# Fitting an antibody to a charged face of YncA

How does an antibody grip a surface where acidic and basic side chains mingle with aromatic rings and exposed backbone? Burying a polar group costs it its water, so the binder must supply replacement partners while still fitting closely. That is the problem at this site on YncA, an L-amino acid N-acyltransferase from Paenibacillus.

Target sequence: MIRRAEATDAEAIAQVHVASWQSTYRGIVPDIYLDNMSVERRVEYWGSILSKPLYEHELIVLEQQGQVVGFANGGPNRERKYRYDAEIYALYLLQRVQGQGYGKAMVHQLIESFSREGYRSMLVWALKDNPAVQFYERLGAKPIEQKEIMIGGIALMECALGWGDLTAAL

Starting antibody Fv: VH: QVQLQESGPGLVKPSQTLSLTCTVSGYSKTSIVFDNWIRQHPGKGLEWIGYINSDGSTNYNPSLKSRVTISRDTSKNQFSLKLSSVTAADTAVYYCARVEGGKYYWGQGTLVTVSS VL: DVVMTQSPLSLPVTLGQPASISCRSSQSLKKRFGPKFLEWFQQRPGQSPRLLIYGTSERASGVPDRFSGSGSGTDFTLKISRVEAEDVGVYYCYQYSRSPDTFGQGTKLEIK

Predicted starting complex, target first:
């Protein structure tokens, strides 16, 4: 079941966030960075987000049998010079629930929310070597730019992918 | 440095199609871009016509949507405007403009007169 | 359509004096998830427009700090703290928060 996140979800979201990074980015991001990720800092972060009025962003969770196993977060594009209206900030699933259409369902729900508010386009950034690049492409996003970012003391390439017309997106 | 240049006929007869091309020079196509057409009626202000973005999707002014097509030819680094069924009300200076890296790059503008 | 209404439409100013231009939108430009999508352009005589202010209040590259923008919701202002001879031209506000993108009518700034 996909539902809007509640304040009591902060710990579960943080656990999914860390676990998904460790499973997704092994071999891409330095192991010492992944192994030192703090669930407690992520609880503080997501708790802060969930204490704010949701009118400024969207945060949804995937729940199975009373357990949060995935989440997606989006809102206004943080880098306005790109002229894509909205942005997916995070989309993570526990490894055991991947490949079952849940990621697609969560992206569709973000698109519906943004389209209802009159947003015309959406952007997401993903590491170039992340399999999520092909996932977003299958959902109709097109690669449009790359930039270098620093994670764990190394330089990695990040790709921007975009939906230029949300009314045509899925 | 990115430069834009409009080209096309300066005179179009009523009921015909206005066709303009913007040639972009001095830049690599590896950036996110929004390519716009904007017009300025004589003695009046600016009116947004529409844009085509990096992924080829378009957005048009609804007042013009039934008559407007914006397209891109990436092999020639060009984008184009077609406005069908023109009338004297379509007489204006037409600008092409690219939004890239937070900057606007404008063409010089080209006057198109719709007259018999 | 969102109508952008500028005031005044004609603005004679003495060199070195401040100038202020108002832009009012017919609908709030604030969205649920929305940053401000309000920009200001300058069009000098015989030239193409150029971007002055983006995001309501951010100066574009190369724009002098005597230009500032402010506002929210429906009411927006461009200020020039000390007008110089090179500031002569027409100033437009522009929104792309709501489709279609729309410009204000323009404010013609002239030196007295």
């Amino acid at each position: 079941m996909i539902r809007r996140a509640e304040a009591t979800d902060a710990e579960a979201i943080a656990q999914v966030h860390v676990a998904s990074w460790q499973s997704t980015y092994r071999g891409i991001v330095p192991d010492i960075y992944l192994d030192n990720m703090s669930v407690e800092r992520r609880v503080e972060y997501w708790g802060s987000i969930l204490s704010k009025p949701l009118y400024e962003h969207e945060l949804i969770v995937l729940e199975q049998q009373g357990q949060v196993v995935g989440f997606a977060n989006g809102g206004p594009n943080r880098e306005r010079k790109y002229r894509y209206d909205a942005e997916i900030y995070a989309l993570y699933l526990l490894q055991r629930v991947q490949g079952q259409g849940y990621g697609k369902a969560m992206v569709h729900q973000l698109i519906e929310s943004f389209s209802r508010e009159g947003y015309r386009s959406m952007l997401v950034w993903a590491l170039k070597d992340n399999p999520a690049v092909q996932f977003y492409e299958r959902l109709g996003a097109k690669p449009i730019e790359q930039k270098e970012i620093m994670i764990g003391g190394i330089a990695l390439m990040e790709c921007a992918l975009g939906w230029g017309d949300l009314t045509a997106a899925l | 440095q990115v430069q834009l240049q409009e080209s096309g006929p300066g005179l179009v007869k009523p009921s015909q199609t206005l066709s303009l091309t913007c040639t972009v020079s001095g830049y690599s196509k590896t950036s996110i871009v929004f390519d716009n057409w904007i017009r300025q009626h004589p003695g009046k202000g600016l009116e947004w016509i529409g844009y085509i973005n990096s992924d080829g999707s378009t957005n048009y002014n609804p007042s013009l949507k039934s008559r407007v097509t914006i397209s891109r030819d990436t092999s020639k680094n060009q984008f184009s405007l077609k406005l069908s069924s023109v009338t004297a009300a379509d007489t204006a200076v037409y600008y092409c403009a690219r939004v890239e890296g937070g900057k606007y790059y404008w063409g010089q503008g080209t006057l198109v007169t719709v007259s018999s | 359509d969102v109508v952008m209404t500028q005031s005044p439409l004609s603005l004679p100013v003495t060199l070195g004096q401040p100038a202020s231009i108002s832009c009012r939108s017919s609908q709030s430009l604030k969205k649920r998830f929305g940053p401000k999508f309000l920009e200001w352009f300058q069009q000098r005589p015989g030239q193409s427009p150029r971007l002055l202010i983006y995001g309501t209040s951010e100066r574009a590259s190369g724009v002098p700090d005597r230009f500032s923008g402010s506002g929210s919701g429906t009411d927006f202002t461009l200020k020039i703290s000390r007008v110089e001879a090179e500031d002569v031209g027409v100033y437009y506000c522009y929104q792309y928060s709501r489709s279609p993108d729309t410009f204000g009518q323009g404010t013609k700034l002239e030196i007295k």

Every structure and every shift in binding here is a computer prediction, with nothing measured. H: and L: mark the antibody's heavy and light chains, each numbered sequentially, and unprefixed residues belong to the target. Each variant is built on, and compared with, the best design so far: the incumbent.

## H:D55Y

What happens when an aspartate in CDR-H2 becomes tyrosine?

Result: Predicted affinity falls sharply. H:Asp55 lies against Lys142 and hydrogen-bonds to it and to the Gly164 backbone. With tyrosine, no reliable bound arrangement emerges. The ring may be too bulky for a spot so close to the target's main chain.

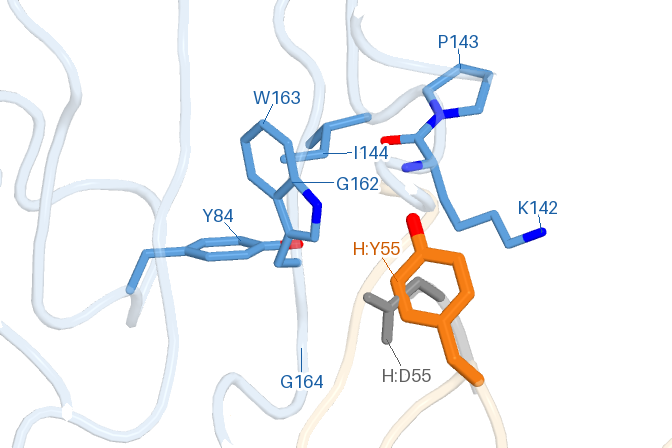
H:D55Y near Tyr84, Lys142 and Gly164, with the old side chain gray, the new one orange and target residues blue. Dashes in these pictures mark polar contacts in a single prediction; the text goes by what most predictions agree on, which may be fewer bonds.

## H:N59F

How does phenylalanine fare in place of an asparagine further along CDR-H2?

Result: The swap is predicted to boost binding and is carried forward. H:Asn59 only grazes Arg120, whereas the ring rests against Arg120, Gly164 and Asp165. The added packing apparently outweighs a lost hydrogen bond between the H:Asp55 backbone and Lys142.

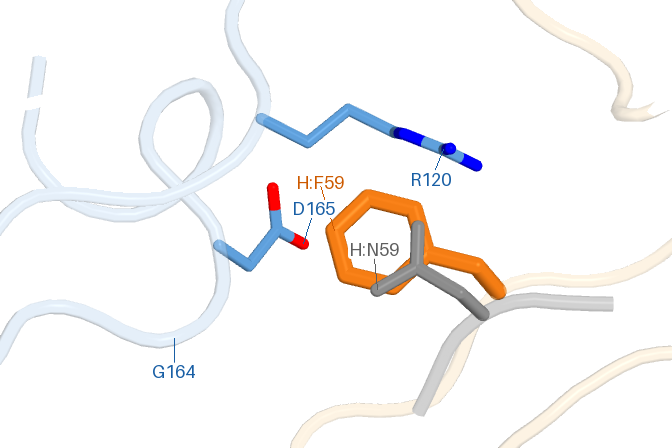
H:N59F beside Arg120, Gly164 and Asp165.

## H:S31N

Does it matter whether CDR-H1 carries serine or asparagine here?

Result: The variant ranks about level, so the incumbent stays. Serine's hydrogen bond to the Ile144 backbone gives way to glancing contact with Ile144 and Glu145, suggesting that this bond contributes little.

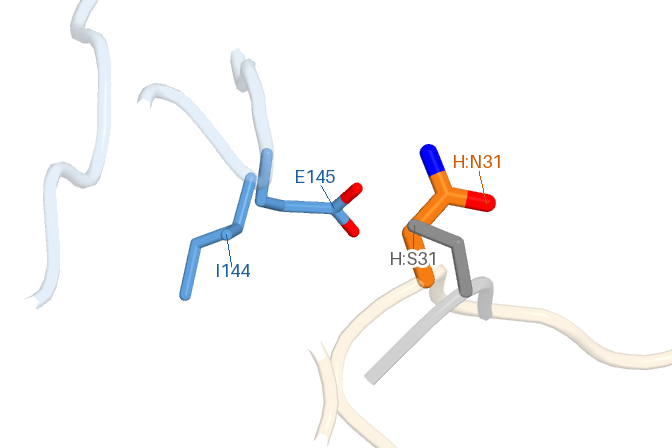
H:S31N with Ile144 and Glu145.

## H:S31N/H:G102E/L:F37Y/L:Y96W

What if that asparagine comes with swaps in CDR-H3, CDR-L1 and CDR-L3?

Result: Predicted affinity rises, and all four swaps enter the incumbent. H:Asn31 now hydrogen-bonds to Ile144 and Glu145. H:Glu102 forms a salt bridge with Lys81, which glycine merely brushed. L:Tyr37 has less contact with Tyr119 than phenylalanine did, while L:Trp96 keeps the packing on Arg83 and adds a backbone hydrogen bond to Arg120.

Elsewhere, L:Lys31 pairs with Asp85 and L:Phe33 loses some contacts. This comparison cannot credit any single swap.

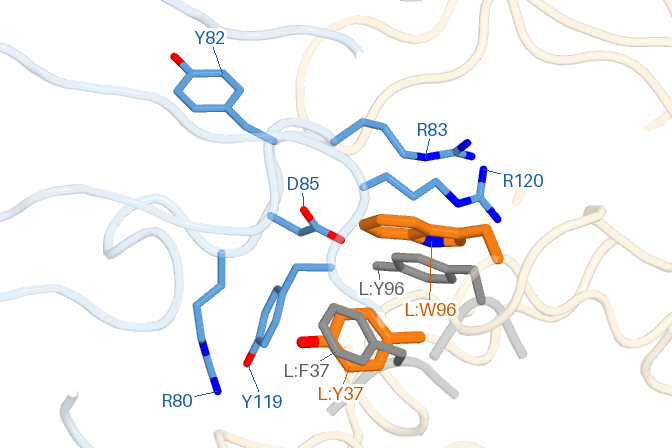
L:Y96W and L:F37Y among Arg83, Asp85, Tyr119 and Arg120.

## H:V99I

What does one extra carbon do in CDR-H3?

Result: Predicted binding is essentially unchanged, and valine stays. Both branched side chains lean on Arg83. Elsewhere, L:Tyr94 gains a hydrogen bond to that arginine, while bonds to Lys142 and His57 disappear.

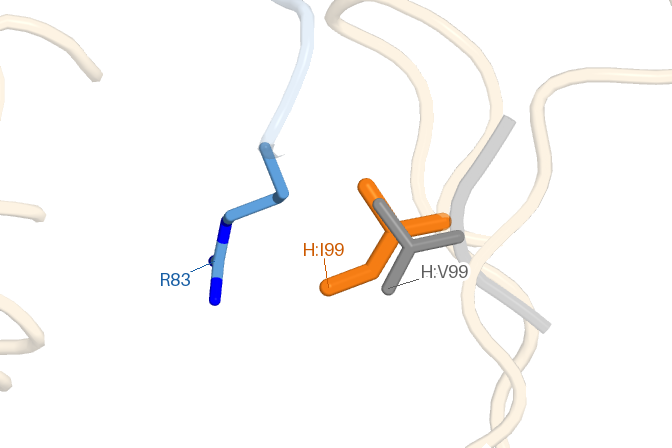
H:V99I next to Arg83.

## H:S57A

What follows from removing a hydroxyl in CDR-H2?

Result: The ranking hardly moves, and the incumbent keeps its serine. Alanine sits against Gly164 just as serine does, so a small side chain seems sufficient, with or without the hydroxyl.

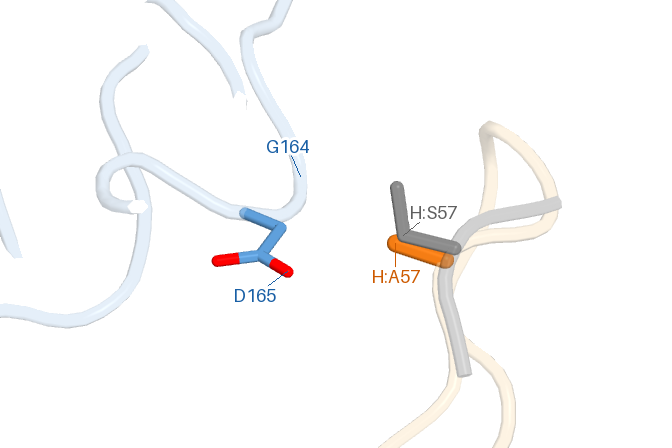
H:S57A beside Gly164 and Asp165.

## H:D55N

What happens when the CDR-H2 aspartate becomes its amide?

Result: This variant ranks far higher and becomes the incumbent. The contacts with Lys142 go. Instead, H:Asn55 hydrogen-bonds to Tyr84 and the Gly162 backbone, and nestles against Tyr84, Trp163 and Gly164. The neighboring H:Ser54 backbone also bonds to Tyr84.

Asparagine is about the size of aspartate, but it can donate hydrogen bonds as well as accept them, and it is cheaper to bury. That plausibly suits a niche lined with rings and backbone, where tyrosine seems too large.

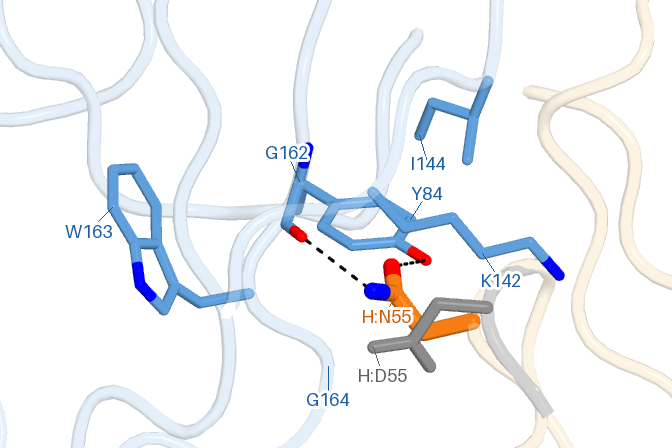
H:D55N among Tyr84, Lys142, Gly162, Trp163 and Gly164.

## H:N31Q/H:G101V/L:W96N/L:S99A

How does the design respond to two larger heavy-chain residues and two smaller ones in CDR-L3?

Result: The combination is predicted to diminish binding greatly. No dependable complex is modelled. In the incumbent, H:Asn31 and H:Gly101 only skim the target, L:Ser99 touches Arg120, and L:Trp96 covers Arg83 and Asp85. Losing the large ring is a likely contributor, but the effects cannot be separated.

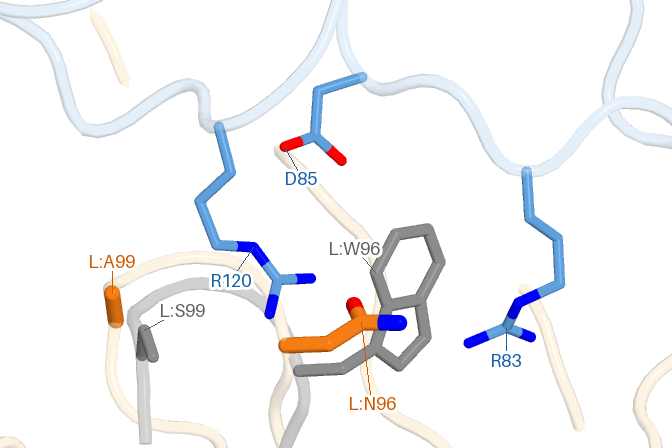
L:W96N and L:S99A near Arg83, Asp85 and Arg120.

## L:W96Y

What if only the CDR-L3 tryptophan changes, back to tyrosine?

Result: Predicted affinity drops steeply, so tryptophan stays. Tyrosine retains the Arg83 packing and the backbone bond to Arg120, but no longer lies against Asp85. CDR-L1 also loses contact at Glu56, Pro76 and Gly118. The broader indole probably spans this charged patch better and helps seat the neighboring loop.

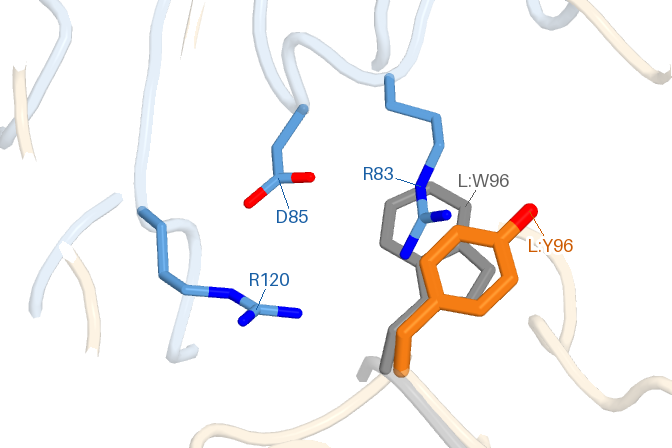
L:W96Y with Arg83, Asp85 and Arg120.

## L:R32K

Are arginine and lysine interchangeable in CDR-L1?

Result: The lysine variant ranks far lower. L:Arg32 forms salt bridges with Glu58 and Glu117, hydrogen-bonds to His57, Ser113 and Tyr119, and packs against Tyr55, Glu56, Pro76 and Phe114. Lysine makes no lasting contact, and even H:Ser54 lets go of Tyr84 and Ile144.

Positive charge alone appears insufficient. Arginine's flat guanidinium can donate hydrogen bonds across a wider span than lysine's compact amine.

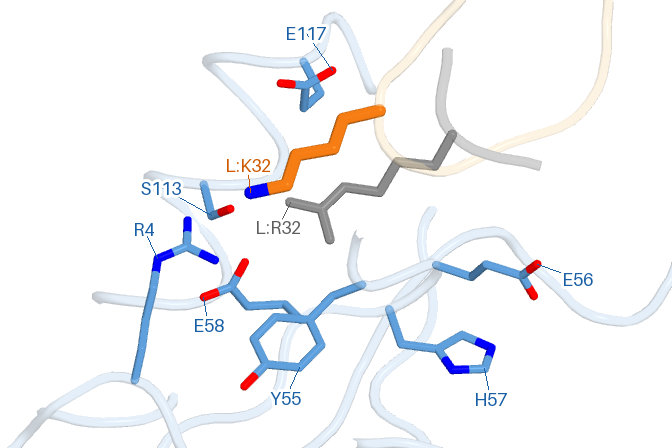
L:R32K near Tyr55, His57, Glu58, Ser113 and Glu117.

## H:N55D/L:E58D/L:W96Y/L:S99F

What comes of pairing two reversions with a shorter acid in CDR-L2 and a ring in CDR-L3?

Result: Predicted binding is much weaker. H:Asp55 returns to Lys142, giving up the bonds to Tyr84 and Gly162. L:Tyr96 hydrogen-bonds to Arg83 but misses Asp85. L:Asp58 gains a salt bridge with Arg80 where glutamate had no stable partner, and L:Phe99 touches Arg120 as serine did.

Both reverted residues ranked far lower in single-swap comparisons, so they probably explain the loss.

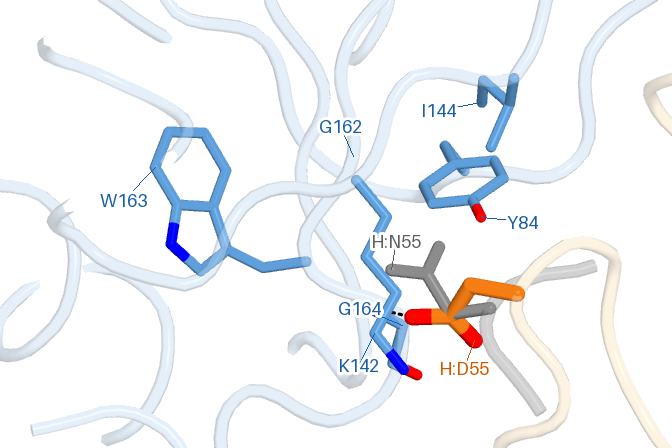
H:N55D among Tyr84, Lys142, Gly162 and Gly164.

## H:I32F/H:Y51H/L:F33G/L:Y37W

What happens when rings are added, removed and exchanged across CDR-H1, CDR-H2 and CDR-L1?

Result: The variant falls far down the ranking. It has no convincing docked structure. In the incumbent, H:Ile32 fits against Tyr82, Tyr84 and Glu145, H:Tyr51 lies on Arg120, and L:Tyr37 hydrogen-bonds to Asp85. L:Phe33 has little contact, although glycine could loosen its loop. Any of these swaps might be responsible.

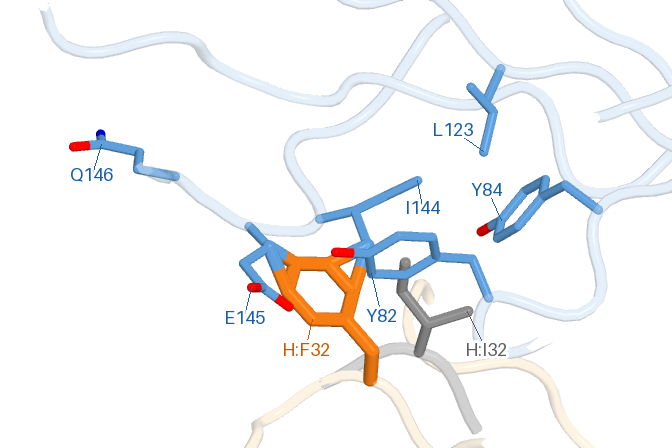
H:I32F beside Tyr82, Tyr84 and Glu145.

## H:F59N

How does the original asparagine fare at this CDR-H2 position now?

Result: The reversion is predicted to diminish binding severely. Without the ring against Arg120 and Asp165, the antibody finds no reliable placement. This agrees with the earlier gain from phenylalanine. The starting design did dock with asparagine, however, and the contacts do not explain the greater sensitivity here.

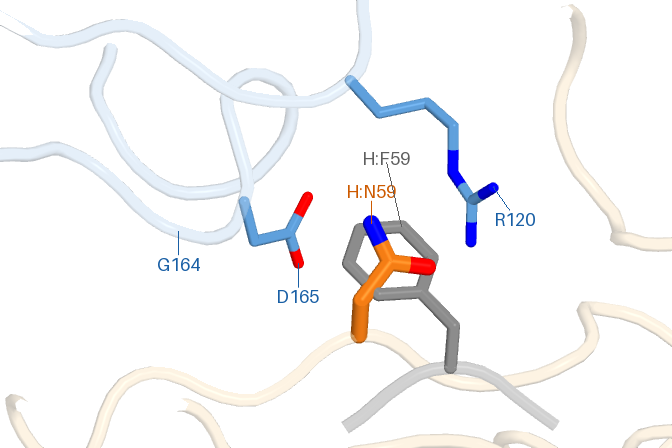
H:F59N with Arg120, Gly164 and Asp165.

## H:I32S/H:Y51F/L:Y37W/L:S99G

What about trimming three side chains while enlarging a CDR-L1 ring?

Result: Predicted affinity falls a long way, and the incumbent stands. The binding arrangement is again uncertain. The swaps alter H:Ile32 against Tyr82 and Tyr84, H:Tyr51 and L:Ser99 against Arg120, and L:Tyr37 at Asp85. Both variants containing L:Y37W rank far lower, but both also change H:Ile32 and H:Tyr51, so the cause remains open.

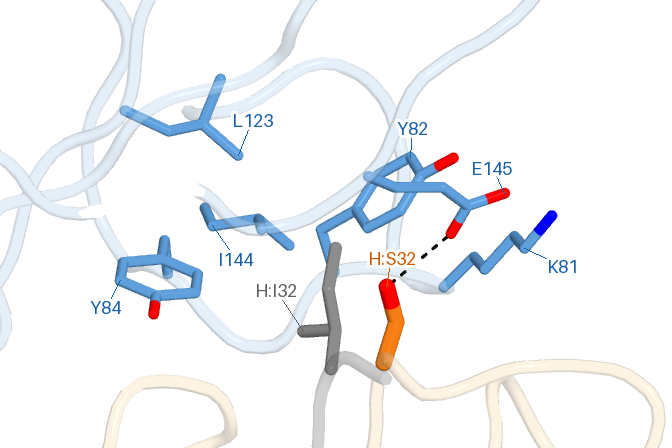
H:I32S near Tyr82, Tyr84 and Glu145.

## The best design

The best design carries H:S31N/H:D55N/H:N59F/H:G102E/L:F37Y/L:Y96W. It ranks far above the start, with a confidently predicted interface.

Its sequence: VH: QVQLQESGPGLVKPSQTLSLTCTVSGYSKTNIVFDNWIRQHPGKGLEWIGYINSNGSTFYNPSLKSRVTISRDTSKNQFSLKLSSVTAADTAVYYCARVEGEKYYWGQGTLVTVSS VL: DVVMTQSPLSLPVTLGQPASISCRSSQSLKKRFGPKYLEWFQQRPGQSPRLLIYGTSERASGVPDRFSGSGSGTDFTLKISRVEAEDVGVYYCYQWSRSPDTFGQGTKLEIK

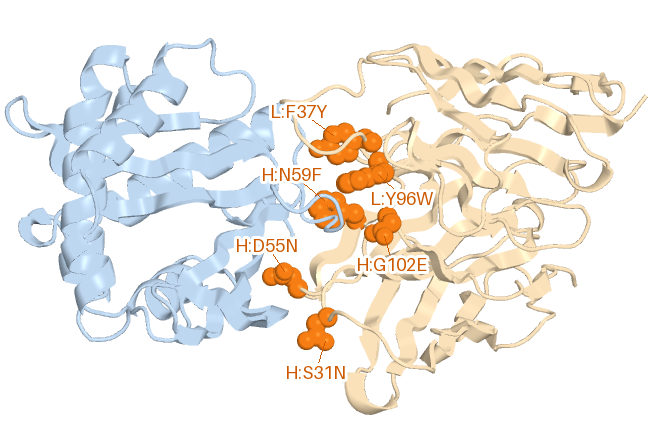
The final complex, with the target pale blue, the binder pale orange and side chains that differ from the start as orange spheres.

## What this target wants

The predictions favor a compact, neutral amide at H:Asn55, bonding to Tyr84 and the Gly162 backbone, and an aromatic ring at H:Phe59, against Arg120 and Asp165. On the light chain, they favor the broad indole of L:Trp96 over Arg83 and Asp85, and the guanidinium of L:Arg32 between Glu58 and Glu117.

Supporting contacts, never tested singly, include hydrophobic packing by H:Ile32 and H:Phe34 around Tyr84, and a hydrogen bond from L:Tyr37 to Asp85. Salt bridges join L:Lys31 to Asp85, L:Glu39 to Arg83 and L:Asp101 to Arg120. Modest swaps at H:31, H:57 and H:99 make little predicted difference.

The predictions disfavor aspartate or tyrosine at H:55, asparagine at H:59, tyrosine at L:96 and lysine at L:32. At these key positions, even a conservative swap can carry a large predicted cost.